Shaping an antibody interface against a Pseudomonas antitoxin-like protein

The starting design is an antibody Fv that rests mainly on its heavy chain against several helices and loops of the target, a Pseudomonas protein containing an antitoxin Xre/MbcA/ParS-like toxin-binding domain. All structures and binding changes here are computed predictions, not measurements.

Target sequence: MSQLELLRLVQTGFFFSDVKCMVESSSLFKARNLVRRITGISTRSVHRLSHSVQAHRLDAQQSAVAFQYAKGLELASKVFGSQMLAEQWLCRPCGRLMGFVPFEMLDTSLGFSVVADYLERLRLGVYQ

Starting design: VH: QVQLVQSGAEVKKPGASVKVSCKASGYTSTDYLLSWVRQAPGQGLEWMGVIFYEGLTDYAQKLQGRVTMTTDTSTSTAYMELRSLRSDDTAVYYCARLVRGSYAVWGQGTTVTVSS VL: DIQMTQSPSSLSASVGDRVTITCRASEDIDDDLSWYQQKPGKAPKLLIYAADKLQTGVPSRFSGSGSGTDFTLTISSLQPEDFATYYCQQTYNPTTFGQGTKLEIK

Computed backbone of the complex, before any changes:
Amino acid sequence: MSQLELLRLVQTGFFFSDVKCMVESSSLFKARNLVRRITGISTRSVHRLSHSVQAHRLDAQQSAVAFQYAKGLELASKVFGSQMLAEQWLCRPCGRLMGFVPFEMLDTSLGFSVVADYLERLRLGVYQ
Amino acid sequence: QVQLVQSGAEVKKPGASVKVSCKASGYTSTDYLLSWVRQAPGQGLEWMGVIFYEGLTDYAQKLQGRVTMTTDTSTSTAYMELRSLRSDDTAVYYCARLVRGSYAVWGQGTTVTVSS
Amino acid sequence: DIQMTQSPSSLSASVGDRVTITCRASEDIDDDLSWYQQKPGKAPKLLIYAADKLQTGVPSRFSGSGSGTDFTLTISSLQPEDFATYYCQQTYNPTTFGQGTKLEIK
């Protein structure tokens, strides 16, 4: 999928079900209640939306944040070769990121870009 | 170029522990991924786990609870300790660096023999 | 865990032959697939990474293809030094190896 096609998808908005499925694939995302963090939707409201005849869409800002979390985990998992290790790394302060916790950086576009850049450098062996 | 040099062969009795070292020669940083892979005689390659910095590890499920991987950055050396050894732990143990999603650099291997 | 199944488990061929070895993943691993060559008493040697990218210093007679679940290693014209065991490896999550393919001289 090209970057322009992905931008169009984000601007159109992800379905709530796509975000829920993404969150359920990750112990970290479930433990941090990421559905609520991205959408603001309570547990009761999640139940109602799961029974809706029409698919609920996130707005563009919520969709961009959902993408950043999904992509951040995907990139880290590829670099570390292990989703478990990637999830551990995301939750710990990173010295090369000035002690920031990478997971906490993923909810802004700037923070995501900084994390993604570090992961690419690590993947290419720049630090070896 | 970075080379990985492993400690020498070991003979152990069942129930003992073994600790294999893997030293990086040349200049290296601390931000690298190191995996351990073993190979029993006549068998294929078996992933044991991966370490990124001391404390960030993922171990193969069948070895969970028996294996510990650590690093000593002052000596550029990684260690793999396997406890409660059994005869089916007899194998050649390799360390390898993960770069670009692959193991491009391997240690020479360490033979561990577990026998009565 | 993602299972990696290689075919065939062993293969006899002559110098100059074209050889194809396949590897099937139990689920979609994108292109996170590597191929290794191993000779007796030696550590594995990386041949192909990211499914189709040739590692530096590896002869161009080696090539890889595939994505998703089905992957192929091809040796276009076997040389005497190519008789070895070959392994595929996924690094999608968490890493696992195929069981190996032994390539022997006919």

Numbering is sequential along each chain. Heavy Leu33, Val50, Phe52 and Leu56 cover a hydrophobic patch formed by target Val79, Phe80, Leu85, Trp89 and Leu122. Heavy Ser29, Asp31, Tyr32, Arg97 and Arg100 meet the target's C-terminal stretch, while heavy Asp58 hydrogen-bonds to target Ser82. Salt bridges join heavy Asp31 to target Arg96 and light Asp30 to target Lys78. Each design is compared with the reference, the best design so far, which at first is the starting Fv.

The first design carries heavy R100K + light T91N, predicted to be a large loss for binding. In the reference, heavy Arg100 lies against target Leu124 and makes a backbone hydrogen bond with target Arg123, while light Thr91 only grazes target Gly81. The variant cannot be placed reliably on the target. Lysine keeps both the charge and the backbone, so those features alone do not secure the pose, but either swap could be responsible.

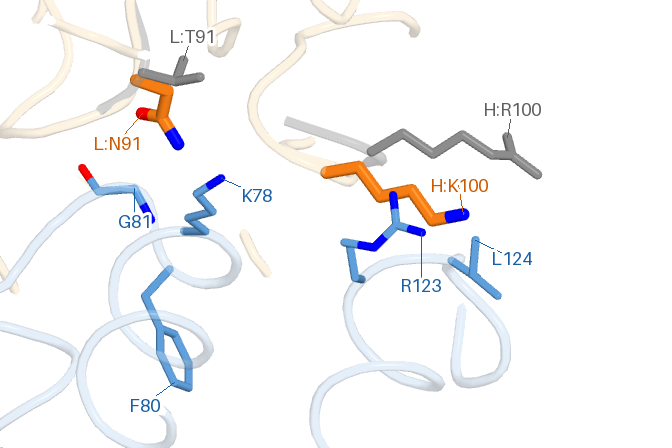
Heavy R100K + light T91N laid onto the earlier pose, with old side chains in gray, new ones in orange and target residues, including Gly81, Arg123 and Leu124, in blue. Each close-up shows one of several predicted models, with close polar atoms joined by dashes; the description keeps to bonds found in a majority of the models.

Versus the reference, the heavy F52I variant is probably a much weaker binder. Heavy Phe52 reaches target Phe80, Trp89 and Leu122, and with isoleucine no dependable pose emerges. Both side chains are hydrophobic, so the likely difference is shape: a flat ring can span aromatic neighbors that a shorter, branched chain cannot.

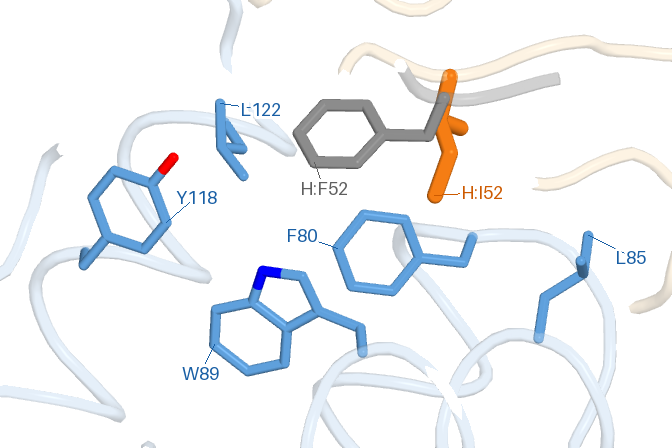
Heavy F52I among target Phe80, Trp89 and Leu122.

Given heavy L33G, the antibody will likely bind far worse. The leucine sits against target Val79 and Phe80, and without it the binding position becomes uncertain. Glycine presumably leaves a hollow over this nonpolar surface and may also loosen the loop.

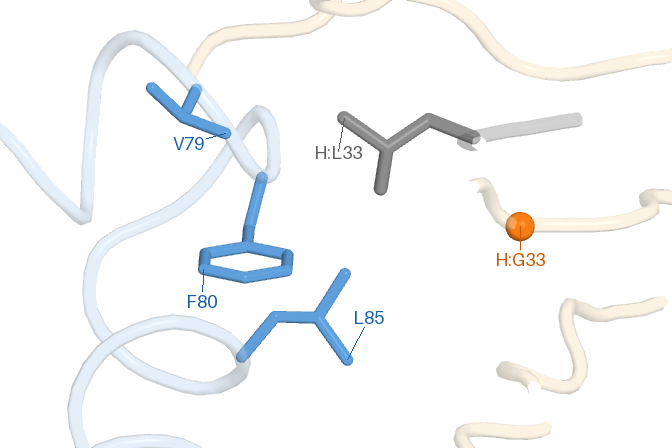
Heavy L33G beside target Val79, Phe80 and Leu85.

Predicted affinity after heavy Y32Q + light Y92F is sharply reduced. Heavy Tyr32 rests on target Gln128, whereas light Tyr92 merely brushes target Ser77. The variant has no trustworthy pose to inspect. Losing the heavy-chain ring is the more drastic chemical change, although the pairing prevents a firm attribution.

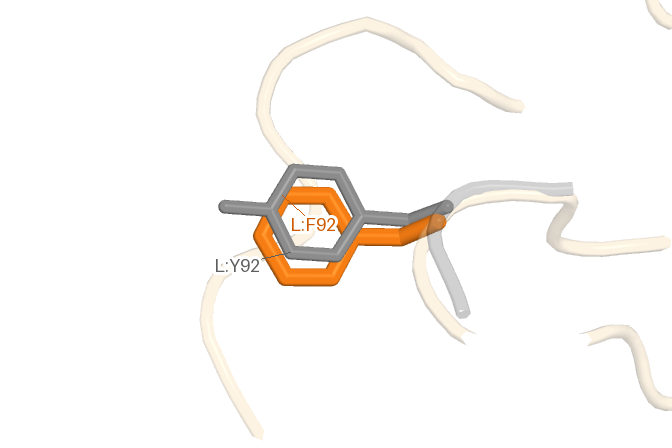
Light Y92F laid onto the earlier pose, with no target residue close enough to be drawn.

The next design, heavy T28S + G55D, is a predicted gain for binding. Heavy position 28 makes no lasting contact as either residue. Heavy Gly55 only skims target Gln88 and Arg92, but aspartate there forms a salt bridge with Arg92. Heavy Tyr53 also settles against target Trp89, and the backbone of heavy Leu98 hydrogen-bonds to target Gln128. The new charge pair is a plausible explanation, though it is not tested alone. Both swaps enter the reference.

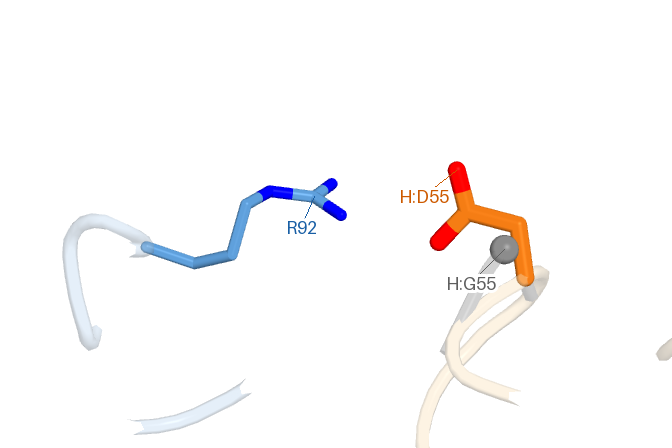
Heavy G55D beside target Arg92.

Against this reference, heavy D31E probably gives a weaker binder. Aspartate pairs with target Arg96, packs against it and target Tyr127, and hydrogen-bonds to target Tyr118. Glutamate retains only the Arg96 interactions. Light Asp32 gains contact with target Lys78, but heavy Tyr32 and Leu98 lose target Gln128, and heavy Tyr53 loses target Trp89. One extra methylene appears to spoil the fit even though the charge is conserved.

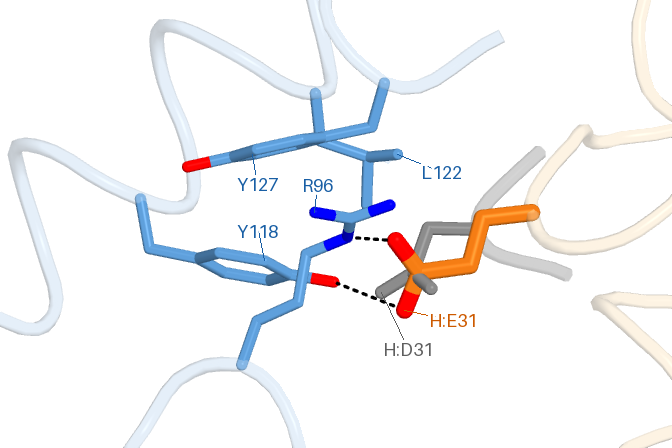
Heavy D31E with target Arg96, Tyr118 and Tyr127.

With heavy L98R, the antibody is expected to bind better. Arginine preserves the backbone bond to target Gln128 and adds hydrogen bonds to the backbone of target Lys78 and Val79. These residues lie at the end of a helix, where exposed carbonyl oxygens generally welcome a positive donor, which may explain the benefit. Heavy Val99 now meets target Leu124, light Asp32 forms a salt bridge with target Lys78, and light Asn93 packs against target Gly81. Heavy Val50, Tyr53 and Thr57 give up contacts with target Leu85, Trp89 and Gln88, respectively. The swap is carried forward.

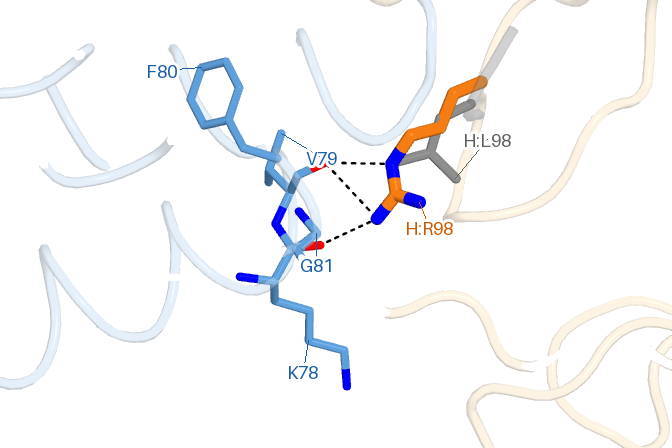
Heavy L98R beside target Lys78, Val79, Phe80 and Gly81.

Computed affinity after heavy L56M + light N93E is reduced. Methionine keeps the leucine's contacts with target Trp89 and Arg92 and adds target Leu85. Glutamate trades the asparagine's hydrogen bonds to the backbone of target Phe80 and Gly81 for bonds to that of target Ser82 and Gln83. Heavy Val50 and Thr57 even recover their lost contacts, and heavy Arg98 reaches target Phe80. The contacts do not explain the decline, and neither swap is tested separately.

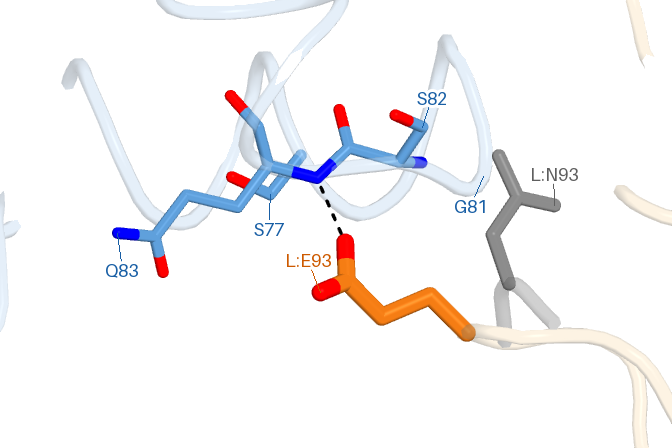
Light N93E near target Gly81, Ser82 and Gln83, with the old binder laid onto the new pose.

Heavy D58V + light Y92K is modelled as a severe loss for binding. Heavy Asp58 hydrogen-bonds to target Ser82 and lies against target Met84, while light Tyr92 has only a glancing contact with target Gly81. No reliable pose remains. A valine side chain cannot make the serine bond, which makes it a reasonable suspect, though the lysine may contribute.

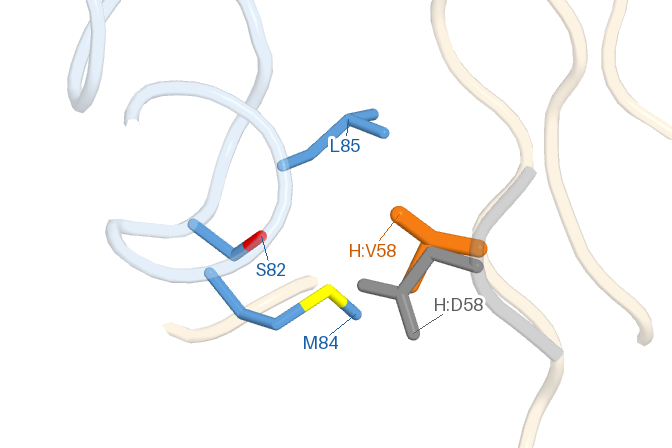
Heavy D58V laid onto the earlier pose, near target Ser82, Met84 and Leu85.

Relative to the reference, the heavy L33I variant is probably the stronger binder. Isoleucine holds on to target Val79 and Phe80 and also reaches target Leu122. Heavy Val50 and Phe52 gain contact with target Leu85, and heavy Tyr53 returns to target Trp89. In exchange, heavy Ser29 stops packing on target Tyr127, and light Asn93 loses its backbone bond to target Gly81. Since leucine and isoleucine are isomers, the benefit seems to come from where the side chain branches. This design becomes the reference.

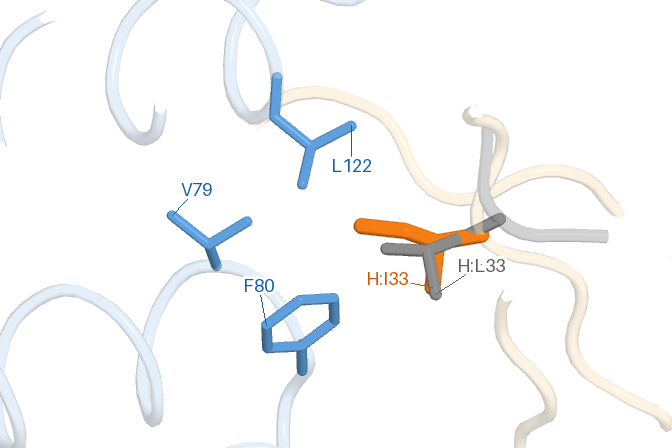
Heavy L33I with target Val79, Phe80 and Leu122.

If the antibody receives heavy I33F + F52M, it will likely bind much worse. The two original residues share target Phe80 and Leu122, and replacing them leaves no convincing pose. A ring at heavy position 33 may crowd the patch, or methionine may lack the flat face needed at heavy position 52. Either reading agrees with the earlier single swaps, which suggest that this surface is selective about shape.

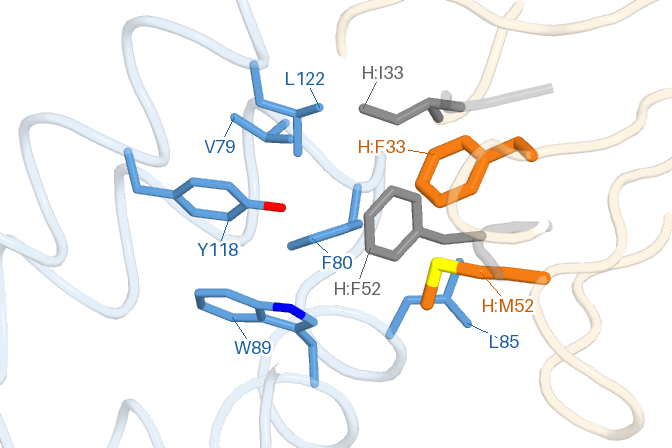
Heavy I33F + F52M with target Val79, Phe80, Trp89 and Leu122.

Predicted affinity after heavy Y53F + light Y92K is essentially unchanged. The old tyrosines touch target Trp89 and Lys78, respectively, and neither replacement keeps a steady contact. Both interactions therefore look dispensable. Tolerance of light Y92K here also points toward heavy D58V as the cause of the earlier large loss, although the reference has since changed.

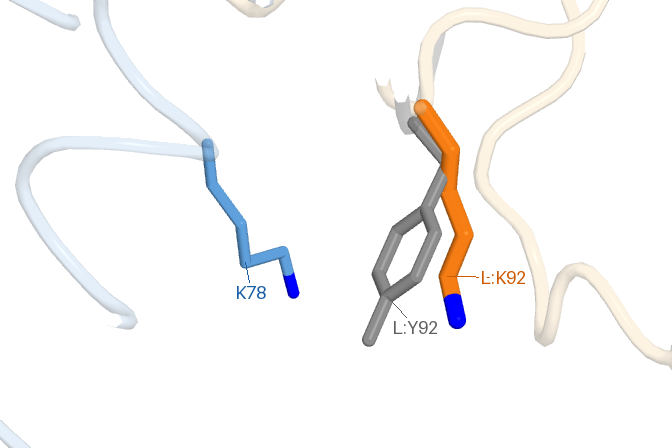
Light Y92K near target Lys78.

Heavy I51R is predicted to be a major loss for binding. Isoleucine hardly reaches target Leu85, and arginine makes no stable target contact. Yet heavy Asp31 loses its bond to target Tyr118, heavy Tyr32 leaves target Gln128, and heavy Phe52 leaves target Leu85, while light Asn93 picks up target Gln83. The effect is probably indirect: this isoleucine usually points into the antibody domain, where a long, charged replacement could disturb the binding loops.

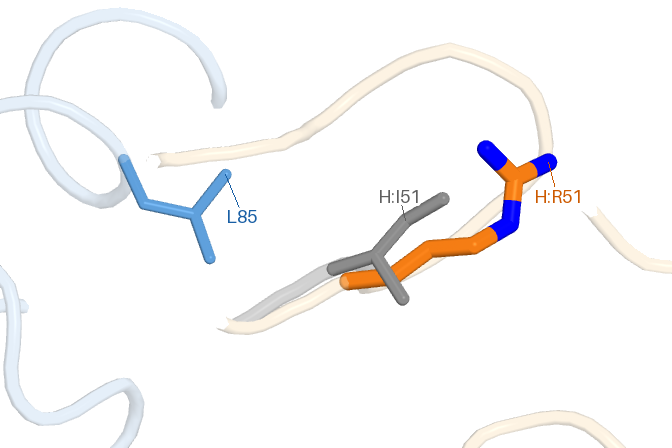
Heavy I51R near target Leu85.

Compared with the reference, heavy Y32W + D55S is probably the weaker binder. Tryptophan still rests on target Gln128, but serine abandons the salt bridge to target Arg92. The bond from heavy Asp31 to target Tyr118 also disappears, as does the packing of heavy Tyr53 on target Trp89. The result fits a useful role for heavy Asp55, though the larger ring could share the blame.

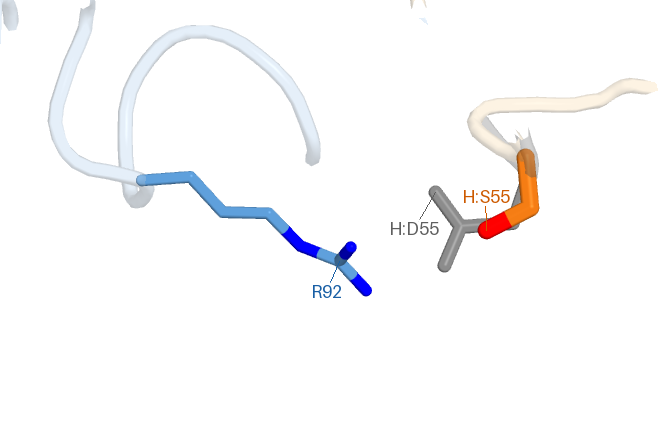
Heavy D55S beside target Arg92.

Given light Y92T + P94L, the antibody is expected to bind about as before. Threonine gives up the tyrosine's contact with target Lys78. Where proline only grazes target Gly81, leucine makes a backbone hydrogen bond with it and packs against target Ser82. The changes may offset each other, or this edge of the interface may simply matter little.

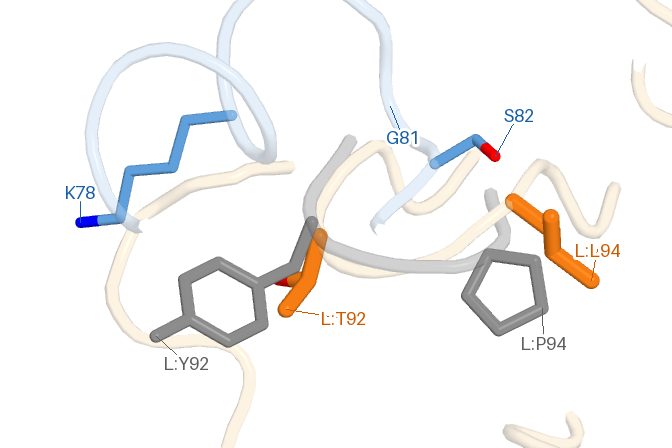
Light Y92T + P94L near target Lys78, Gly81 and Ser82.

The best design overall carries heavy T28S + L33I + G55D + L98R, with the light chain unchanged. It is predicted to bind far better than the starting Fv, and its interface is modelled with confidence.

Final design: VH: QVQLVQSGAEVKKPGASVKVSCKASGYSSTDYILSWVRQAPGQGLEWMGVIFYEDLTDYAQKLQGRVTMTTDTSTSTAYMELRSLRSDDTAVYYCARRVRGSYAVWGQGTTVTVSS VL: DIQMTQSPSSLSASVGDRVTITCRASEDIDDDLSWYQQKPGKAPKLLIYAADKLQTGVPSRFSGSGSGTDFTLTISSLQPEDFATYYCQQTYNPTTFGQGTKLEIK

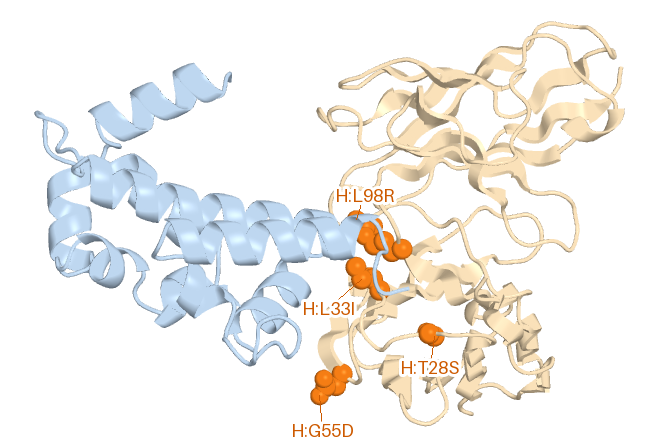
The whole final complex, with the target in pale blue, the binder in pale orange and the side chains that differ from the start as orange spheres.

For this target, the predictions favor a closely fitted hydrophobic center. Isoleucine at heavy 33 and phenylalanine at heavy 52 cover target Val79, Phe80, Leu85, Trp89 and Leu122, supported by heavy Val50 and Leu56. Around that center they favor precisely placed polar groups: a short aspartate at heavy 31 for target Arg96 and Tyr118, and arginine at heavy 98 for the backbone of target Lys78 and Val79. Paired swaps give less direct support to aspartate at heavy 55 for target Arg92, aspartate at heavy 58 for target Ser82, and keeping heavy Tyr32 and Arg100 against the target's C-terminal stretch.

The predictions disfavor emptying heavy 33, replacing the ring at heavy 52, lengthening the acid at heavy 31 and putting arginine at heavy 51. Heavy 53 and light 92 and 94 appear more forgiving. Elsewhere, matching a residue's charge or hydrophobicity is not enough, because its length and shape must also suit the site.